# Editing an antibody Fv against the prophage DNA packaging protein NU1

The target was NU1, a prophage DNA packaging protein from Lactobacillus, or possibly one domain of it. The site was a mostly helical surface, with aromatic and aliphatic side chains alongside small polar residues and a few charges.

Target sequence: MQSSKPYLNRKEIAKYFGVADSTITYWASLGMPVANIDGRKLYGKASITAWLASHEMPSQKQNKKPVTMGVVKD

Starting Fv: VH: QVQLLQGGAGLLKPSETLSLTCAVYGGSFSDFLLSWIRQPPGKGLEWIGEIDGDGDTSYNPSLESRISISVDTSKNQVFLRVRFVTAADTAVYFCSGIWGPPGKSEPQFIWGQGTMVTVSS VL: DIVMTQSPLSLPVTPGEPASISCRSSQSFNQILSSIALVWYLQKPGQAPHLLIYLLSKRYSGVPGRFSGSGSGTDFTLKISRVEVEDVGVYYCMQRLKKPFTFGQGTKLEIK

Structure prediction before any mutation:
Amino acid sequence: MQSSKPYLNRKEIAKYFGVADSTITYWASLGMPVANIDGRKLYGKASITAWLASHEMPSQKQNKKPVTMGVVKD
Amino acid sequence: QVQLLQGGAGLLKPSETLSLTCAVYGGSFSDFLLSWIRQPPGKGLEWIGEIDGDGDTSYNPSLESRISISVDTSKNQVFLRVRFVTAADTAVYFCSGIWGPPGKSEPQFIWGQGTMVTVSS
Amino acid sequence: DIVMTQSPLSLPVTPGEPASISCRSSQSFNQILSSIALVWYLQKPGQAPHLLIYLLSKRYSGVPGRFSGSGSGTDFTLKISRVEVEDVGVYYCMQRLKKPFTFGQGTKLEIK
């Protein structure tokens, strides 16, 4: 079954990114955004994709500001 | 500062159970990811497994049938058990932790001092 | 298992000269995962390993600026712009994406 949910549990989000479950815990320790609702951890596909993308190496040598992730709410 | 202090006896005979401890000081275990890593004498590093602040474990598949990792949260202590040891389990065993509480920009990466484990026939 | 292959395994260097250590993975990482794939450790003689670089290129607090990490796909590199005598030890790369998490076999950096 394909999940269209914007928030997943740890096992589901690990499968979504093709990584080990404990890699998600590792990323959380490094500052990956995690929602906590009533003691439950929920993992947002969009916010985590943005967090991952914020670490991409620049592919061009341009006079650009450092890339910020689409976590900006304005 | 967060620190890891290792304990446990390091001389075993084949088939015995290896038991090691790693005590966590200076931080809440709920914010920890703690790994066990071993290094045979003169050789490289091997990841054994890990446990997080929720008590969820992950193990190296090559060792999974023989190992368990657990935590006593009341004492902030993590335990490694390796059953049915052989000479191949002779190594220095390290605990290695990442402490990343919410709101911090950089986590702390910490290693214990290592415990030499010798399995002799 | 993802095999991490380091080269060279032995690296004699004159102080003041640059050094470069290669780490090659047996599986290619996509562009996004490449950016966070690698961790680099240094194990000085008689010590536990300590972190140099995480998230591919991010220096841990207190690590001198002469250390830098980069790479993508299967090819990753740790560079030391000017080797100092305190840099002696064994360097390990590590991947933390797929279980089991694996280290390279180590590169022993020595002063010649």

Numbering runs sequentially along each chain, rather than by an antibody scheme. Binder residues are marked heavy or light, and unmarked residues belong to the target. All structures and binding effects here were computed, and none was measured.

## 1. Light Y54V + light F101H

Light Y54, a framework residue, lay against L30, and light F101 in CDR-L3 rested on A20. With both edits, the predicted verdict was little change, so the starting Fv remained the working design.

The valine still reached L30, while the histidine hydrogen-bonded to S22 and light K99 paired with D21. However, heavy E50 lost its hydrogen bond to S22, and heavy D52 its salt bridge to R10. Gains and losses may have cancelled.

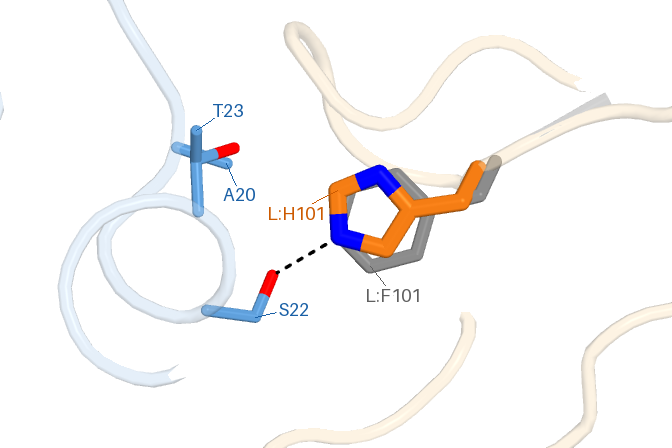
Light F101H near target A20, S22 and T23, with the old side chain gray, the new one orange and the target residues blue. Only one of the repeated predictions is pictured each time, with dashes for its possible hydrogen bonds; the text follows the consensus of the predictions, so the two can differ.

## 2. Heavy G100R + light I32L

Heavy G100 in CDR-H3 only grazed S29, and light I32 in CDR-L1 packed against L52. The pair strengthened predicted binding, and this mutant became the working design.

The arginine hydrogen-bonded to the backbone of L30, and the leucine covered A53 as well as L52. Arginine offers reach that glycine lacks, and leucine's later branch point may suit this nonpolar patch, but neither edit was tested alone.

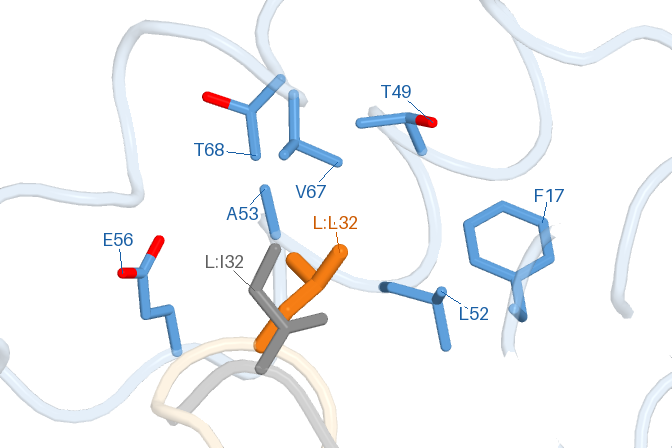
Light I32L among target residues including F17, T49, L52 and A53.

## 3. Light Q31E + light L97V

Light Q31 in CDR-L1 touched E56 and Q60. Light L97 in CDR-L3 packed on V19, its backbone hydrogen-bonding to A20 and T23. Once these edits were introduced, modelled binding weakened, and they were dropped.

The valine kept the leucine's contacts, whereas the glutamate put a negative charge beside E56. Repulsion seemed the likelier cause, though the shorter valine may have contributed.

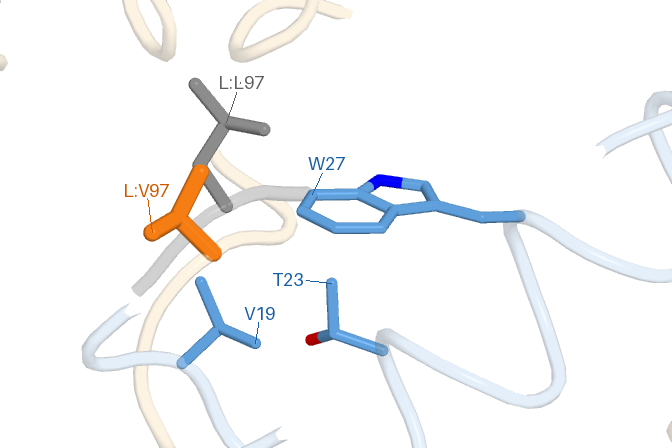
Light L97V beside target V19, T23 and W27.

## 4. Heavy E50Q + heavy P107Y

Heavy E50 in CDR-H2 hydrogen-bonded to S22, and heavy P107 in CDR-H3 sat on L30. This mutant's predicted affinity was lower than the working design's, and it was set aside.

The glutamine bonded to the S22 backbone, and the tyrosine spread over S29, L30 and G31, adding backbone hydrogen bonds. These richer contacts did not explain the decline. Losing the proline's rigidity or the glutamate's charge might have mattered.

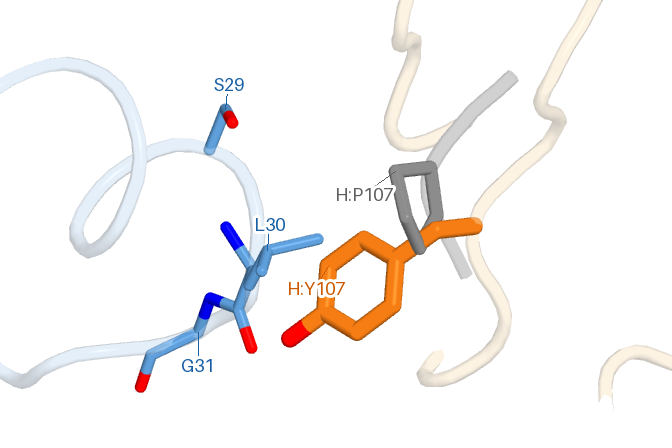
Heavy P107Y next to target S29, L30 and G31.

## 5. Heavy S58F + light V39W

Heavy S58 in CDR-H2 just brushed S22, as light V39 in CDR-L1 did Y26. The computed verdict on these edits was a large impairment, and neither was kept.

The phenylalanine lay on D21 and S22, and the tryptophan on Y26 and L30. Meanwhile light L97 lost its backbone hydrogen bond to T23, and light Q31 left E56. One or both rings probably crowded the interface and displaced the light-chain loops.

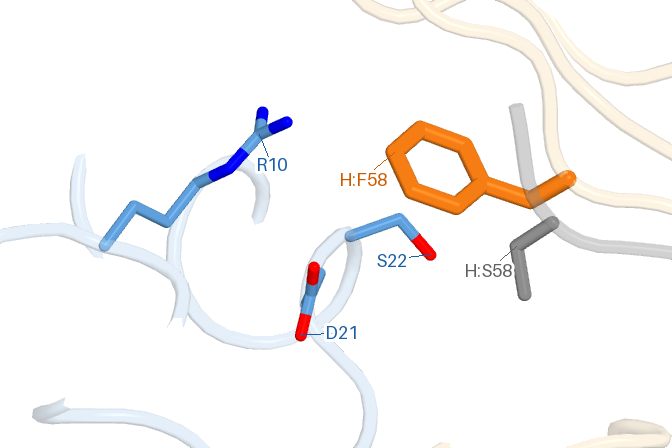
Heavy S58F with target R10, D21 and S22.

## 6. Light L33R + light L56F

Light L33 in CDR-L1 nestled against V19 and W27, while light L56 in CDR-L2 had no consistent partner. Together the edits weakened predicted binding and were discarded.

The arginine shifted to F17 and L52, with a backbone hydrogen bond to E56, and the phenylalanine only skimmed H55 and M57. Light Q31 and light S35 also lost packing. Replacing a leucine with a charge on a hydrophobic patch was the more plausible cost.

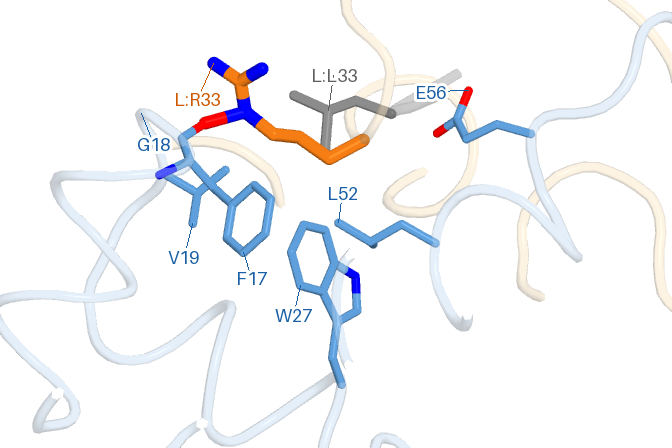
Light L33R among target F17, V19, W27, L52 and E56.

## 7. Light I36A

Light I36 in CDR-L1 packed against W27, L52 and H55. With alanine in its place, binding was predicted to improve, and the edit joined the working design.

The alanine touched only W27, and light S35 let go of E56, but light L55 now reached W51 and light L97 reached W27. The branched isoleucine had perhaps acted as a spacer, keeping its neighbours from settling onto the tryptophans.

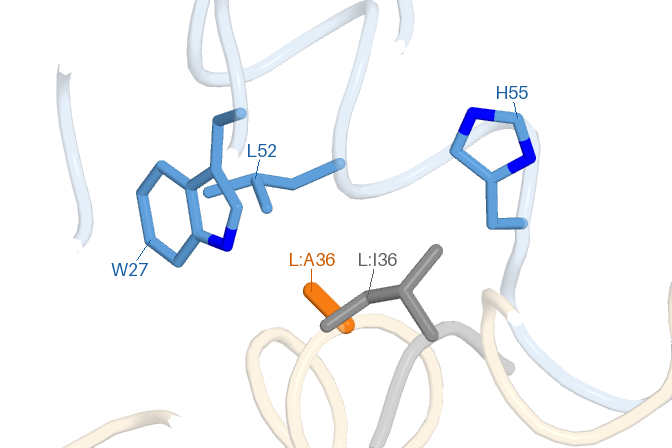
Light I36A facing target W27, L52 and H55.

## 8. Heavy L33H + light L97Y

Heavy L33 in CDR-H1 lay across T25 and Y26. Light L97 covered V19 and W27 and still made its backbone bonds to A20 and T23. Against the working design, the mutant's expected affinity was far lower, so it went no further.

The histidine held Y26 but not T25. The tyrosine kept V19 and A20 but lost W27 and the bond to T23, and light L33 came off V19. The ring may have been too bulky for this spot, although the polar histidine could share the blame.

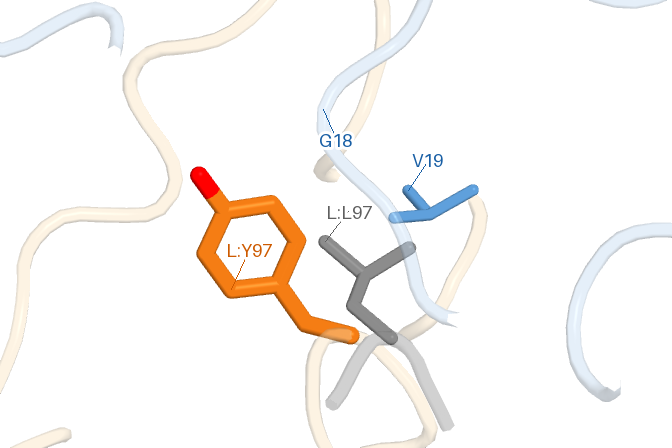
Light L97Y near target G18 and V19, with the old binder superposed on the new pose.

## 9. Heavy F32E

Heavy F32 in CDR-H1 made no lasting contact with the target. For glutamate here, the predicted verdict was essentially no change, and the working design stood.

The glutamate found no partner either, which probably explained why so drastic a swap mattered so little.

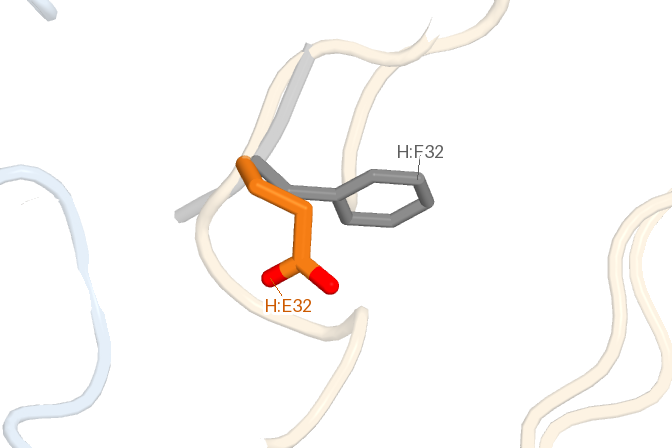
Heavy F32E, with the old binder superposed on the new pose and no target residue near enough to draw.

## 10. Heavy S30Y

Heavy S30, also in CDR-H1, was likewise clear of the target. Tyrosine left modelled binding much as it was and was not adopted.

Even the longer side chain made no steady contact, suggesting that this part of the loop lay outside the interface.

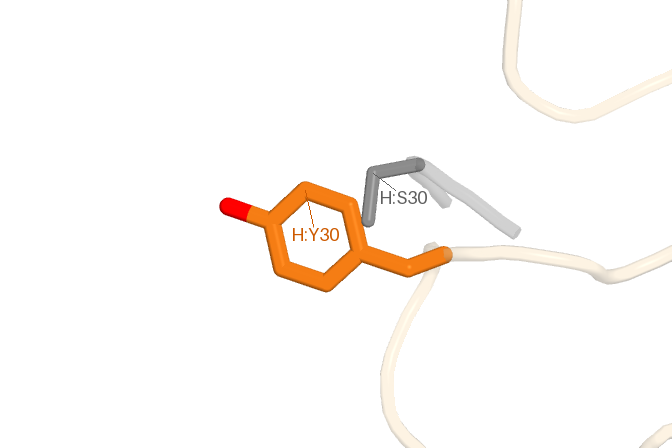
Heavy S30Y, with no target residue near enough to draw.

## 11. Light S35F

Light S35 in CDR-L1 rested on H55 and hydrogen-bonded to its backbone. When phenylalanine was introduced, predicted binding stayed about the same, so the serine remained.

The ring lay across L52, A53, H55 and E56. Its broader packing may simply have paid for the lost hydrogen bond.

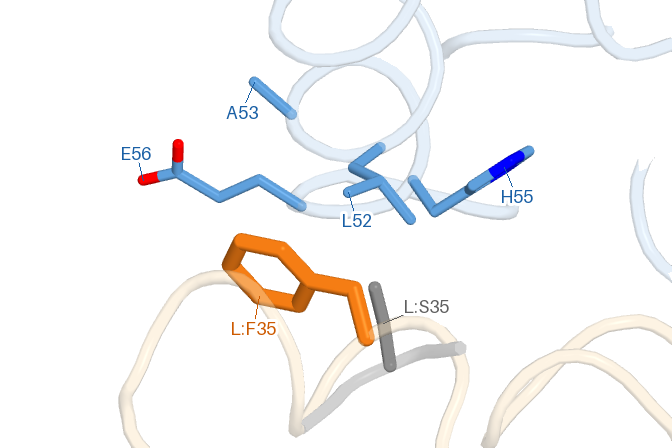
Light S35F by target L52, A53, H55 and E56, with the old binder superposed on the new pose.

## 12. Light S35Y

The same serine, with its hold on H55, was next changed to tyrosine. Computed affinity was similar to that of the working design, which was retained.

The tyrosine packed on A53 and E56 and hydrogen-bonded to the latter, but gave up H55, while heavy I98 lost S29. Again, this looked like an even trade.

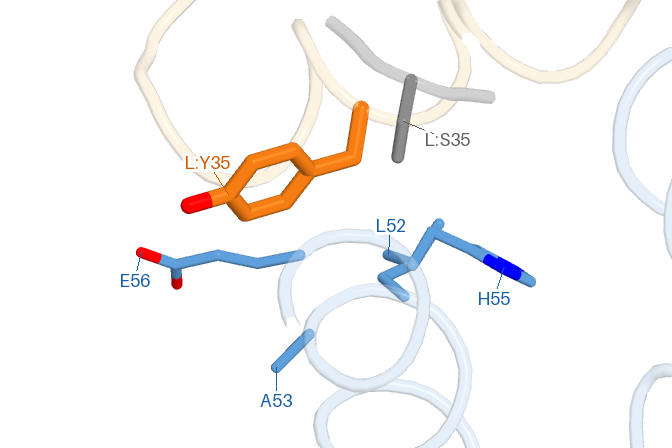
Light S35Y by target L52, A53, H55 and E56.

## 13. Light S57G

Light S57 in CDR-L2 made only glancing contact with M57. The modelled verdict for glycine was no real change, and the edit was left out.

Glycine grazed M57 in the same way, so the serine side chain had apparently contributed little.

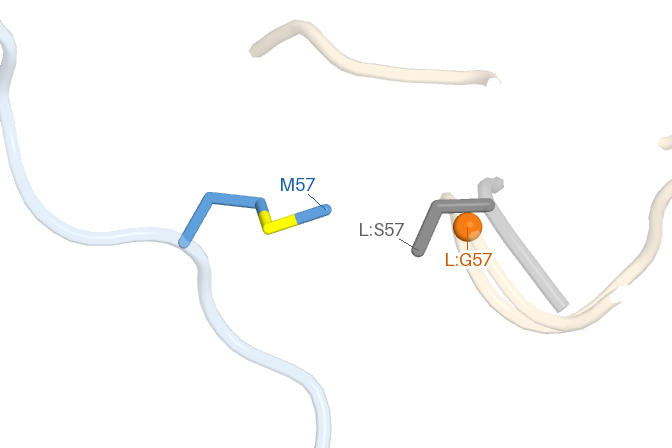
Light S57G near target M57.

## 14. Heavy L33F

Heavy L33 packed on T25 and Y26. Phenylalanine left predicted binding roughly unchanged, and the leucine stayed.

The ring kept both partners, so this position seemed to have room for an aromatic. Heavy S58 gained a hydrogen bond to S22 and some packing appeared elsewhere, perhaps offset by the loss of heavy D56's salt bridge to R10.

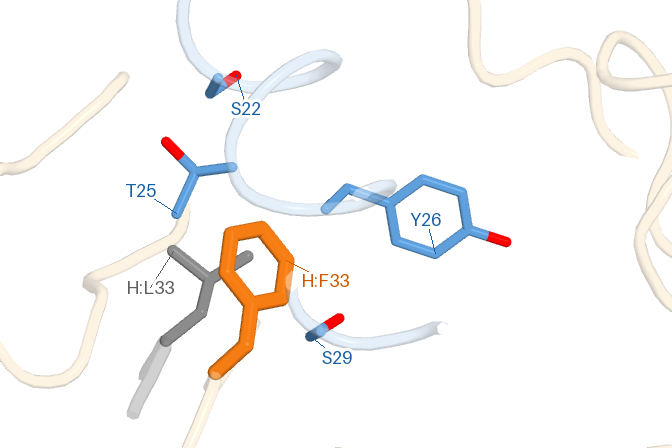
Heavy L33F with target S22, T25, Y26 and S29.

## 15. Light L32R + light S35E

Light L32 covered L52 and A53, and light S35 held H55. With both charges introduced, binding was predicted to weaken, and the mutant was not kept.

The arginine moved to Y16 and F17, bonding to the Y16 backbone, while the glutamate had no stable contact. Across the interface, heavy E50 lost S22 and heavy D52 lost its salt bridge to R10. The charges may have unseated CDR-L1 and shifted the whole Fv.

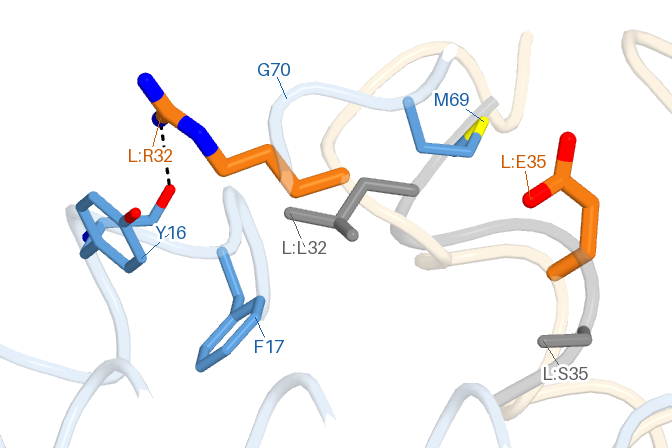
Light L32R + light S35E with target Y16, F17, M69 and G70, the old binder superposed on the new pose.

## What the predictions favor at this site

The best design was the mutant from trial 7, carrying heavy G100R + light I32L + light I36A. Its predicted binding was far better than the starting Fv's, with moderate confidence in the modelled interface.

Final Fv: VH: QVQLLQGGAGLLKPSETLSLTCAVYGGSFSDFLLSWIRQPPGKGLEWIGEIDGDGDTSYNPSLESRISISVDTSKNQVFLRVRFVTAADTAVYFCSGIWRPPGKSEPQFIWGQGTMVTVSS VL: DIVMTQSPLSLPVTPGEPASISCRSSQSFNQLLSSAALVWYLQKPGQAPHLLIYLLSKRYSGVPGRFSGSGSGTDFTLKISRVEVEDVGVYYCMQRLKKPFTFGQGTKLEIK

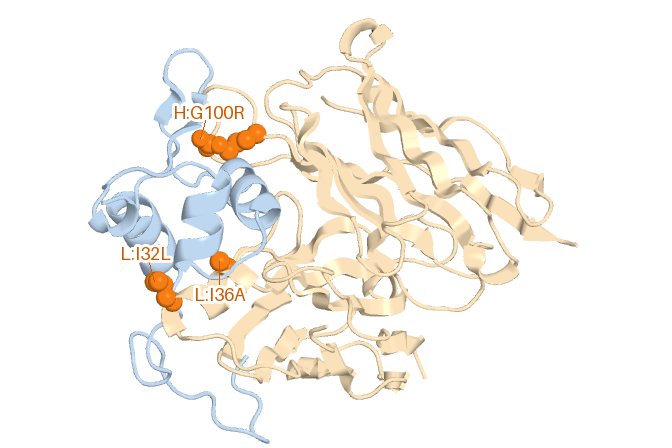
The whole final complex, with the target pale blue, the binder pale orange and the side chains that differ from the start as orange spheres.

The predictions favored a close, nonpolar fit over V19, W27, L30, W51 and L52. Leucines at light 32, 33, 55 and 97 supplied much of it, with a small residue at light 36, the only improvement traced to a single edit. The light L97 backbone bonded to A20 and T23, and both of the largest predicted declines lost its bond to T23.

On the heavy side, the favored design placed aspartates at heavy 52, 54 and 56 against R10 and K41, and heavy E50 against S22. Leucine or phenylalanine suited heavy 33 over T25 and Y26. Heavy I98, P107 and F109 covered the Y26 to L30 stretch, with heavy R100 finally lying along S29 and G31.

The predictions argued against charges at light 32 or 33, acid near E56, and large rings at heavy 58, heavy 107, light 39 or light 97, although each was tested only alongside another edit. The substitutions tried singly at heavy 30, heavy 32, light 35 and light 57 made little difference. Overall, they rewarded fit more than added contact.